Designing a minibinder against an Archaeoglobales phage protein

Target, a phage protein from Archaeoglobales: MSFEKILENKGTLVNLIQISKVDNQGYLEVQETVVQAKMIILPLKSEERQFWQEIGISKAEMKAYTDVDLKTGWQVEVDGKRYTIRAYENYGTYKKAILEAME

Starting binder, 83 residues: MSSSSSSSKASKLLRRALEAFEEDEEAFRSDLREFLKAEGITSKDDLKKRIFELVIEDDDDILDMVLENMPKVKKRMEDFFDQ

The two are predicted to dock like this:
């Protein structure tokens, strides 16, 4: 049993929006690169929501499990809804990310 | 009375073991042993196959618990058979 097999069966194809700041003639510009990635998207449990709310991430709604590279501040778009990656933890062969809803 | 109830029982037993894993080693071992006995599992490969089936066919609670703890749970369950 491997994460790869679980991801194949339970994962959803999402847009991963990689965000960087690029210096353009003295002005910082936001540059977005969109790649497709497969992730398992699950709702946060009530205890998890409370934990993240107490730390100040009040709109944390979802968590994602994936094996692609992540960075805080990048975004995930699934079913037309965008989330900001506010935190992630590396488990070795896969990662867990906390997704905050964007208004 | 139908055999479909054994699949639901398997999910409940596995969930109990996974919940115990985070809190109490003795409870984890006891719950895991009960799961293995109820399912007739005697090898690491059969355990892995059965957990995979429950993750895929059952509700998101099992999936969530497995993914949250998978590296530690996999090692502990495999070590259980190697002792």
């Amino acid at each position: 049993m491997s994460f790869e097999k679980i991801l194949e069966n339970k994962g959803t194809l999402v847009n991963l929006i990689q965000i960087s700041k690029v210096d353009n003639q003295g002005y910082l510009e936001v540059q977005e690169t969109v790649v497709q990635a497969k992730m398992i998207i699950l709702p946060l449990k009530s205890e998890e929501r409370q934990f993240w709310q107490e730390i100040g991430i009040s709109k944390a709604e979802m968590k994602a499990y994936t094996d692609v590279d992540l960075k805080t501040g990048w975004q995930v778009e699934v079913d037309g809804k965008r989330y900001t990656i506010r935190a992630y933890e590396n488990y070795g062969t896969y990662k867990k990310a906390i997704l905050e809803a964007m208004e | 009375m139908s055999s479909s109830s054994s699949s639901s029982k398997a999910s409940k037993l596995l969930r109990r073991a996974l919940e115990a894993f985070e809190e109490d080693e003795e409870a984890f071992r006891s719950d895991l042993r009960e799961f293995l006995k109820a399912e007739g599992i005697t090898s690491k490969d059969d355990l892995k196959k059965r957990i995979f089936e429950l993750v895929i066919e059952d509700d998101d609670d099992i999936l969530d618990m497995v993914l949250e703890n998978m590296p530690k749970v996999k090692k502990r369950m495999e070590d259980f058979f190697d002792q």

The site combines the target's N-terminal residues and adjoining helix (M1, F3, K5, I6, N9, K10) with strand residues I40, L42, K63, Y65 and K96 and nearby loops. It mixes hydrophobic side chains with lysines. Binder helix 3 initially meets the N-terminal region through I51, F52 and I56, while helix 4 lays L63, D64, L67 and E68 across the strands.

All structures and outcomes here are computed predictions, untested by experiment. Each variant is made from, and compared with, the best design so far, called the reference. Substitutions always refer to the binder.

1. In the I51Y/E68R variant, predicted recognition of the target is poorer. In the reference, binder I51 rests on target M1, while binder E68 hydrogen-bonds to target Y65 and Y91 and forms a salt bridge with K96. The variant cannot be placed reliably, so its contacts are unknown. Arginine beside target K96 could be repelled, but the bulkier tyrosine may also contribute. Neither substitution is kept.

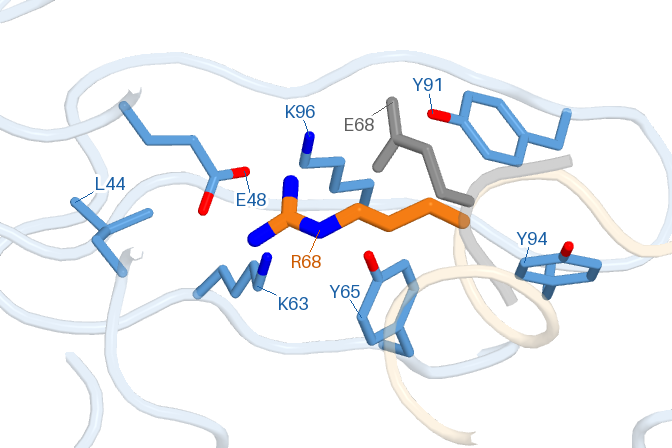
E68R, with the variant laid onto the reference pose, shows the old side chain in gray, the new in orange, and target residues including Y65, Y91 and K96 in blue. Throughout, dashed lines are the polar contacts of just the one model drawn; a bond that most other predictions lack is treated as absent in the text.

2. Carrying K74D, the design is predicted to be a stronger binder than the reference. Both side chains only graze target M1, which gains a contact with binder V66 and loses one with F52. A negative charge may suit the target's amino terminus and lysine-rich surface better than a positive one, although no new salt bridge appears. K74D is carried forward.

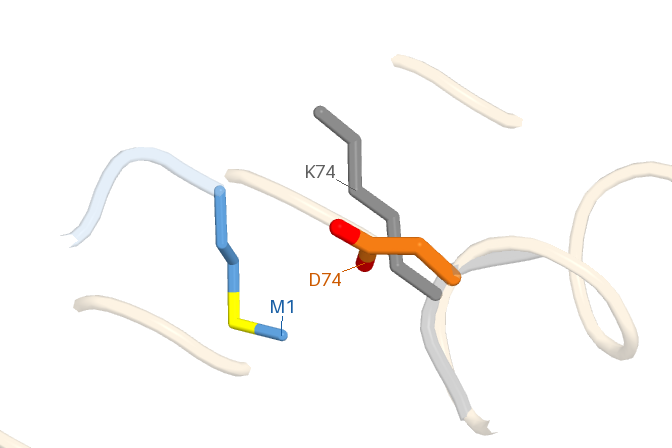
K74D is shown beside target M1.

3. F52E/V55T is expected to make the binder tighter than the reference. Binder F52 lies against target K5 and I6, whereas E52 lies against M1 and K5 and hydrogen-bonds to the S2 backbone. Binder T55 keeps the valine's contact with target I6. Among other shifts, binder D58 gains a backbone hydrogen bond to target K10. Glutamate plausibly suits this polar edge, but its effect is not isolated. Both substitutions are kept.

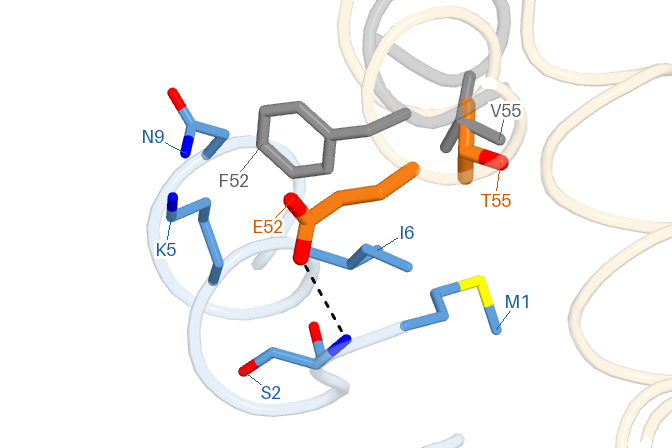
F52E/V55T is shown with target M1, S2, K5, I6 and N9.

4. If K48L/D58G/D64Q/M70K is tested, it is expected to come out ahead of the reference. Binder K70 keeps the methionine's contact with target M1, adds a hydrogen bond to its backbone and reaches F3 and Y94. Binder D74 now bonds to that backbone too. Binder Q64 trades a salt bridge with target K63 for a hydrogen bond and shifts from L42 to K45. Binder G58 retains the backbone bond to target K10, and binder L48 has less contact with M1 than the lysine did. A better grip on the terminus may explain the gain, though no substitution can be singled out. All four are kept.

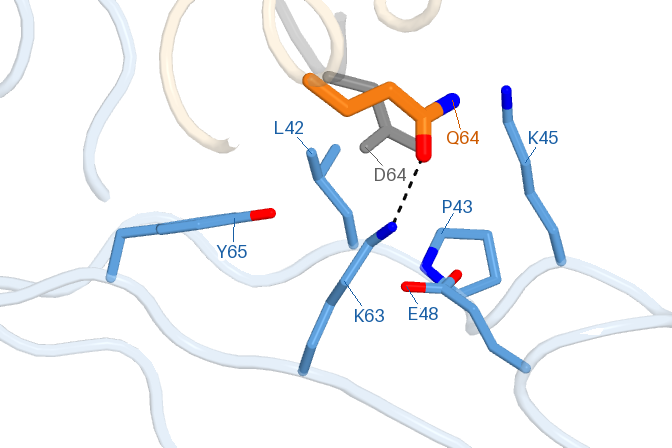
D64Q is shown with target residues including L42, K45 and K63.

5. The predicted outcome of D60F is no real change in binding. Phenylalanine sits against target L42 just as aspartate does. Elsewhere, new contacts with target L42 and Y94 may be offset by lost hydrogen bonds to K10 and Y65. The larger hydrophobic side chain brings no net benefit, and the reference stands.

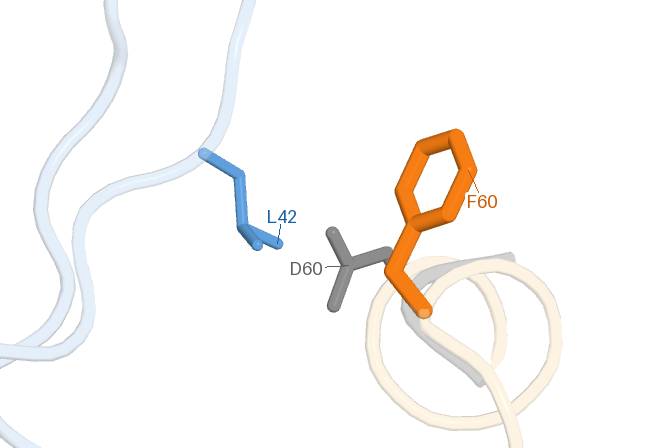
D60F is shown beside target L42.

6. In the D74R variant, modelled recognition of the target is poorer. Arginine loses the aspartate's hydrogen bond to the target M1 backbone and only brushes that residue. Binder K70 also loses its bond there and its contact with target F3. Together with variant 2, this suggests that position 74 prefers an acid to a base. D74 stays.

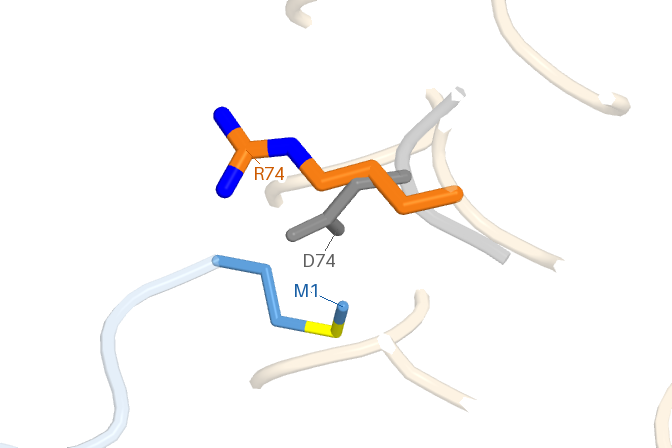
D74R is shown beside target M1.

7. Carrying E68D/D74E, the design is predicted to bind much like the reference. Binder D68 keeps the links to target Y65 and K96 and adds a salt bridge with K63, while binder E74 preserves the bond to the target M1 backbone. Some packing against target F3, K5 and I40 is lost. Both positions seem to tolerate either acid, and the reference is unchanged.

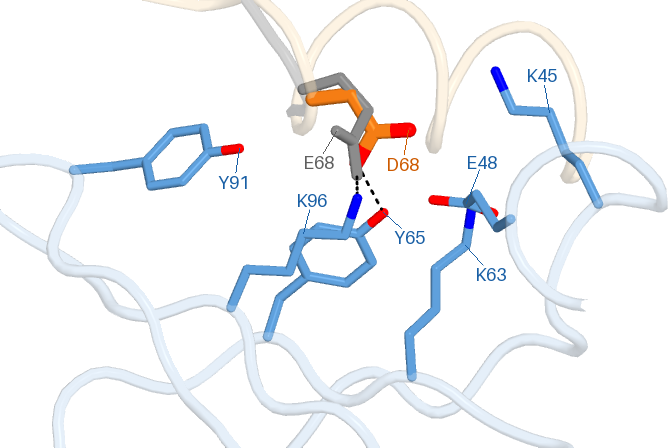
E68D is shown with target residues including K63, Y65 and K96.

8. D61E/K70D is expected to make the binder looser than the reference. Binder position 61 has no lasting target contact with either residue. Binder D70 still touches target M1 and Y94 but lacks the lysine's backbone hydrogen bond and its reach to F3. Binder D74 loses its own bond to the terminus. These losses point to K70D, though it is not tried alone. Both substitutions are dropped.

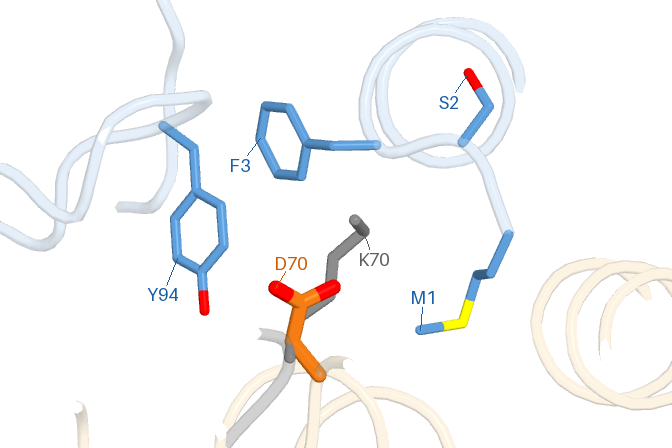
K70D is shown with target M1, S2, F3 and Y94.

9. If S11A/D31A/K37E/E68D is tested, it is expected to come out level with the reference. The first three positions lie on binder helices 1 and 2 and make no persistent target contact before or after. Binder D68 again bridges target K63 and K96, so an added salt bridge does not guarantee a better design. None is carried forward.

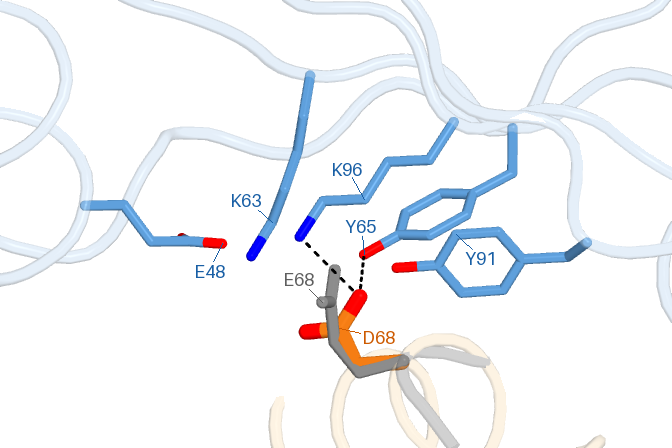
E68D is shown with target E48, K63, Y65, Y91 and K96.

10. The predicted outcome of I56N is a loss of binding. Binder I56 nestles against target K5, I6 and N9. Asparagine keeps the N9 contact and makes backbone hydrogen bonds with N9 and K10, but gives up K5 and I6. The polar bonds apparently do not repay the lost hydrophobic packing, and I56 stays.

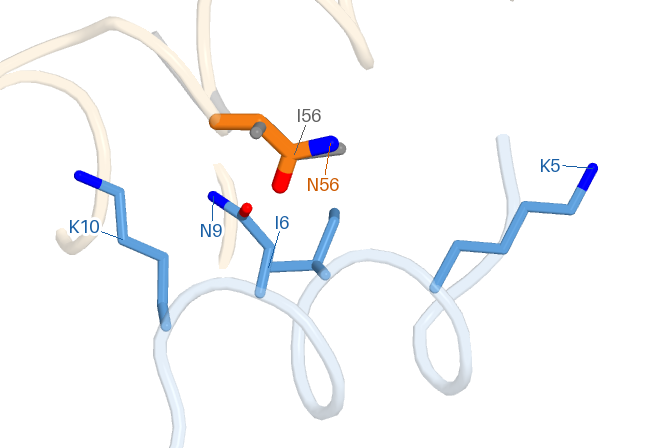
I56N is shown with target K5, I6, N9 and K10.

11. In the E52R/I56L/E68G variant, predicted recognition of the target is far poorer. No dependable bound structure emerges. The substitutions remove the acid that bonds to target S2, reshape the side chain against I6 and delete the acid that pairs with K96. Losing negative charge opposite a lysine-rich site is a plausible cause, but the effects cannot be separated. The reference stands.

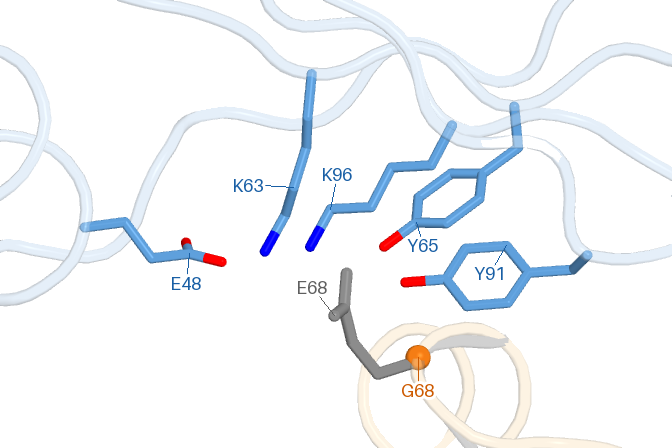
E68G is shown with target residues including K63, Y65 and K96.

12. Carrying L63H, the design is predicted to be a far weaker binder than the reference. Binder L63 fits among target K10, I40 and L42, whereas the variant's placement is too uncertain to give contacts. A flat, polar histidine probably fits poorly against these aliphatic surfaces. Here a single substitution accounts for the whole loss, and L63 stays.

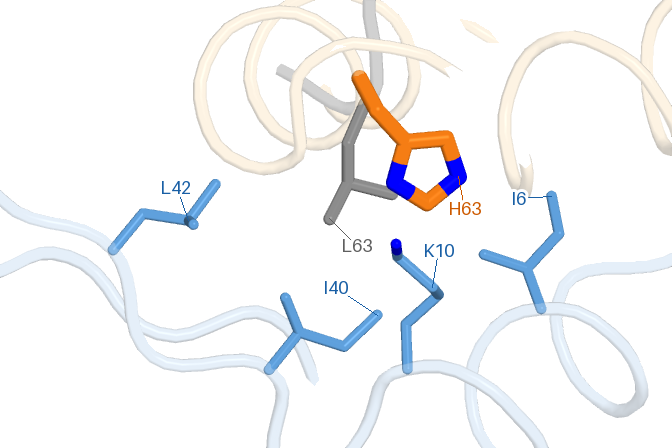
L63H, with the variant laid onto the reference pose, is shown with target I6, K10, I40 and L42.

13. L48F/E52N/I56A/K70R is expected to make the binder far looser than the reference. Binder L48 only skims target M1, but E52, I56 and K70 all engage the target's N-terminal region. The variant has no trustworthy placement, so contacts cannot explain the result. Alanine at 56 may lose packing as asparagine does, although any of the four could contribute. All are discarded.

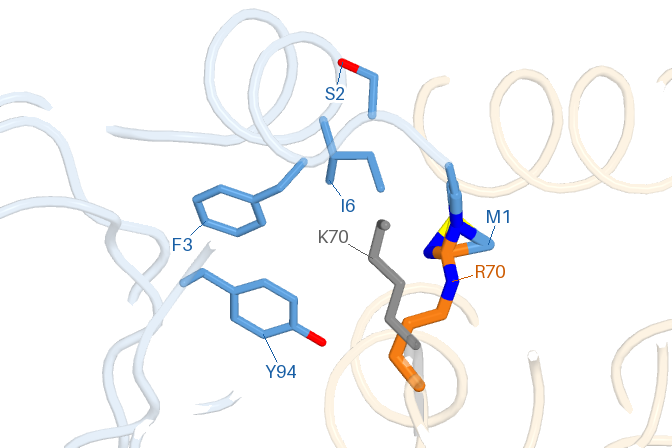
K70R is shown with target M1, S2, F3, I6 and Y94.

14. If E52A/L63M/V66I/P71Y is tested, it is expected to come out far behind the reference. In the reference, these positions meet target S2, the I40 and L42 patch, M1 and Y91, respectively. The new contacts cannot be modelled reliably. Alanine cannot make the glutamate's hydrogen bond, and the other substitutions may disturb the fit of binder helix 4, but the cause is unresolved. None is kept.

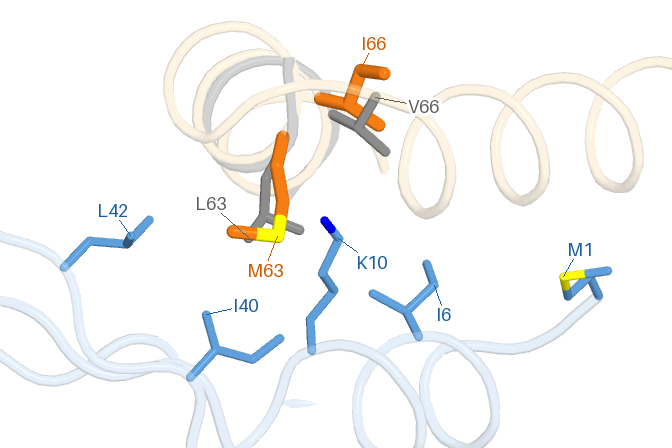
L63M/V66I is shown with target M1, I6, K10, I40 and L42.

15. The predicted outcome of G58Q/E68D is essentially unchanged binding. Binder Q58 makes the same backbone hydrogen bond with target K10 as glycine and aspartate do, suggesting that this loop contact depends little on the side chain. Binder D68 again adds the salt bridge to target K63. The reference stands.

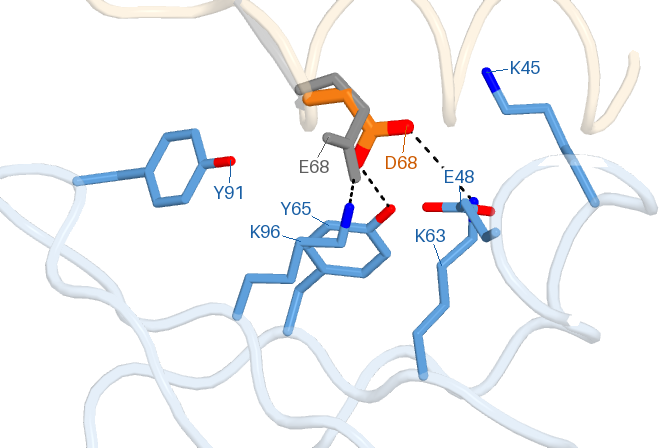
E68D is shown with target residues including K45, K63, Y65 and K96.

16. In the S30A/E68D variant, predicted recognition of the target is better. Position 30, on binder helix 2, has no stable target contact as serine or alanine. Binder D68 keeps target Y65 and K96 and adds K63, exactly as in variants 7, 9 and 15, which come out level. The contacts therefore do not explain the gain. Alanine may stabilize its helix, but S30A is not tried alone. Both substitutions are kept.

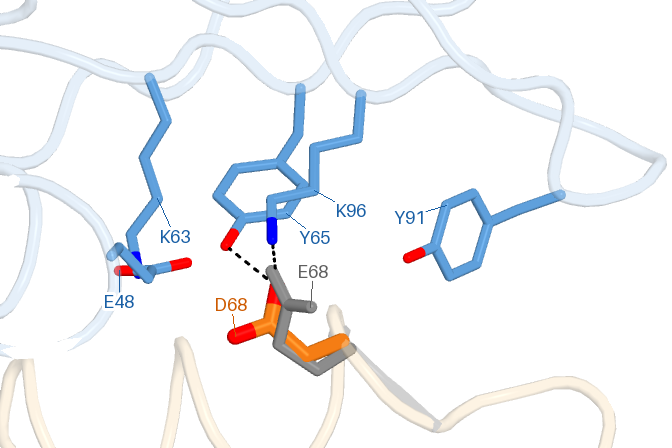
E68D is shown with target E48, K63, Y65, Y91 and K96.

17. Carrying K9R/L36V/V73L, the design is predicted to be a stronger binder than the reference. Binder positions 9 and 36 make no consistent target contact before or after, and binder L73 touches target M1 more lightly than the valine does. The contacts offer no clear reason for the improvement. All three substitutions are kept.

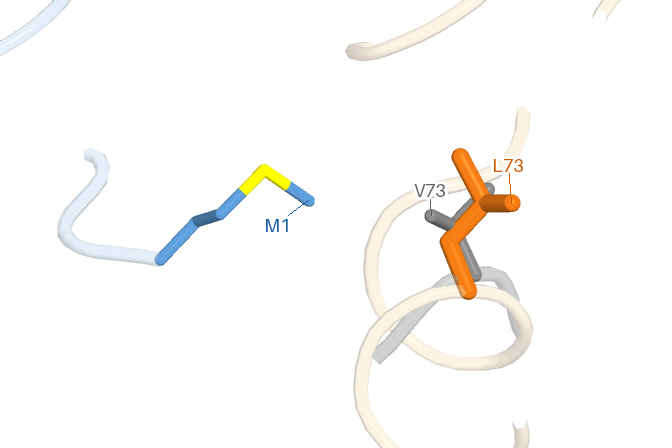
V73L is shown beside target M1.

Variant 17 is the best design overall, with a confidently modelled interface and far better predicted binding than the start. It carries K9R/S30A/L36V/K48L/F52E/V55T/D58G/D64Q/E68D/M70K/V73L/K74D.

Final binder: MSSSSSSSRASKLLRRALEAFEEDEEAFRADLREFVKAEGITSKDDLLKRIEELTIEGDDDILQMVLDNKPKLDKRMEDFFDQ

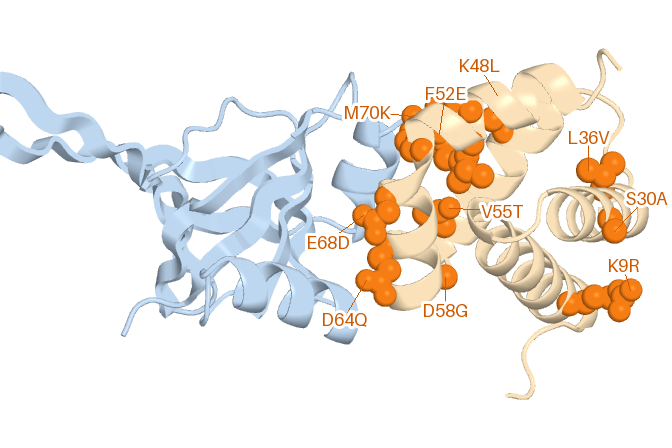
The final complex is shown with the target in pale blue, the binder in pale orange and the side chains that differ from the start as orange spheres.

For this target, the predictions favor an aliphatic center with well-placed polar groups around it. Binder I56 lies on the target's first helix and binder L63 against target K10 and L42, and the polar replacement tried at each lowers predicted binding. Binder L67, never varied, covers target F3, I40, Y65 and Y94.

Around the target's amino terminus, the favored designs carry glutamate at binder position 52, lysine at 70 and an acid at 74, all hydrogen-bonding to the backbone of target M1 or S2. Only position 74 is supported by single substitutions. Over the strands, either acid at binder position 68 engages target Y65 and K96, while binder Q64 bonds to target K63. Binder positions 58 and 60 appear more permissive.

The predictions argue against asparagine at 56, histidine at 63 and a positive charge at 74. With less certainty, because the evidence comes from combined substitutions, they also argue against aspartate at 70 and against removing the acids at 52 and 68.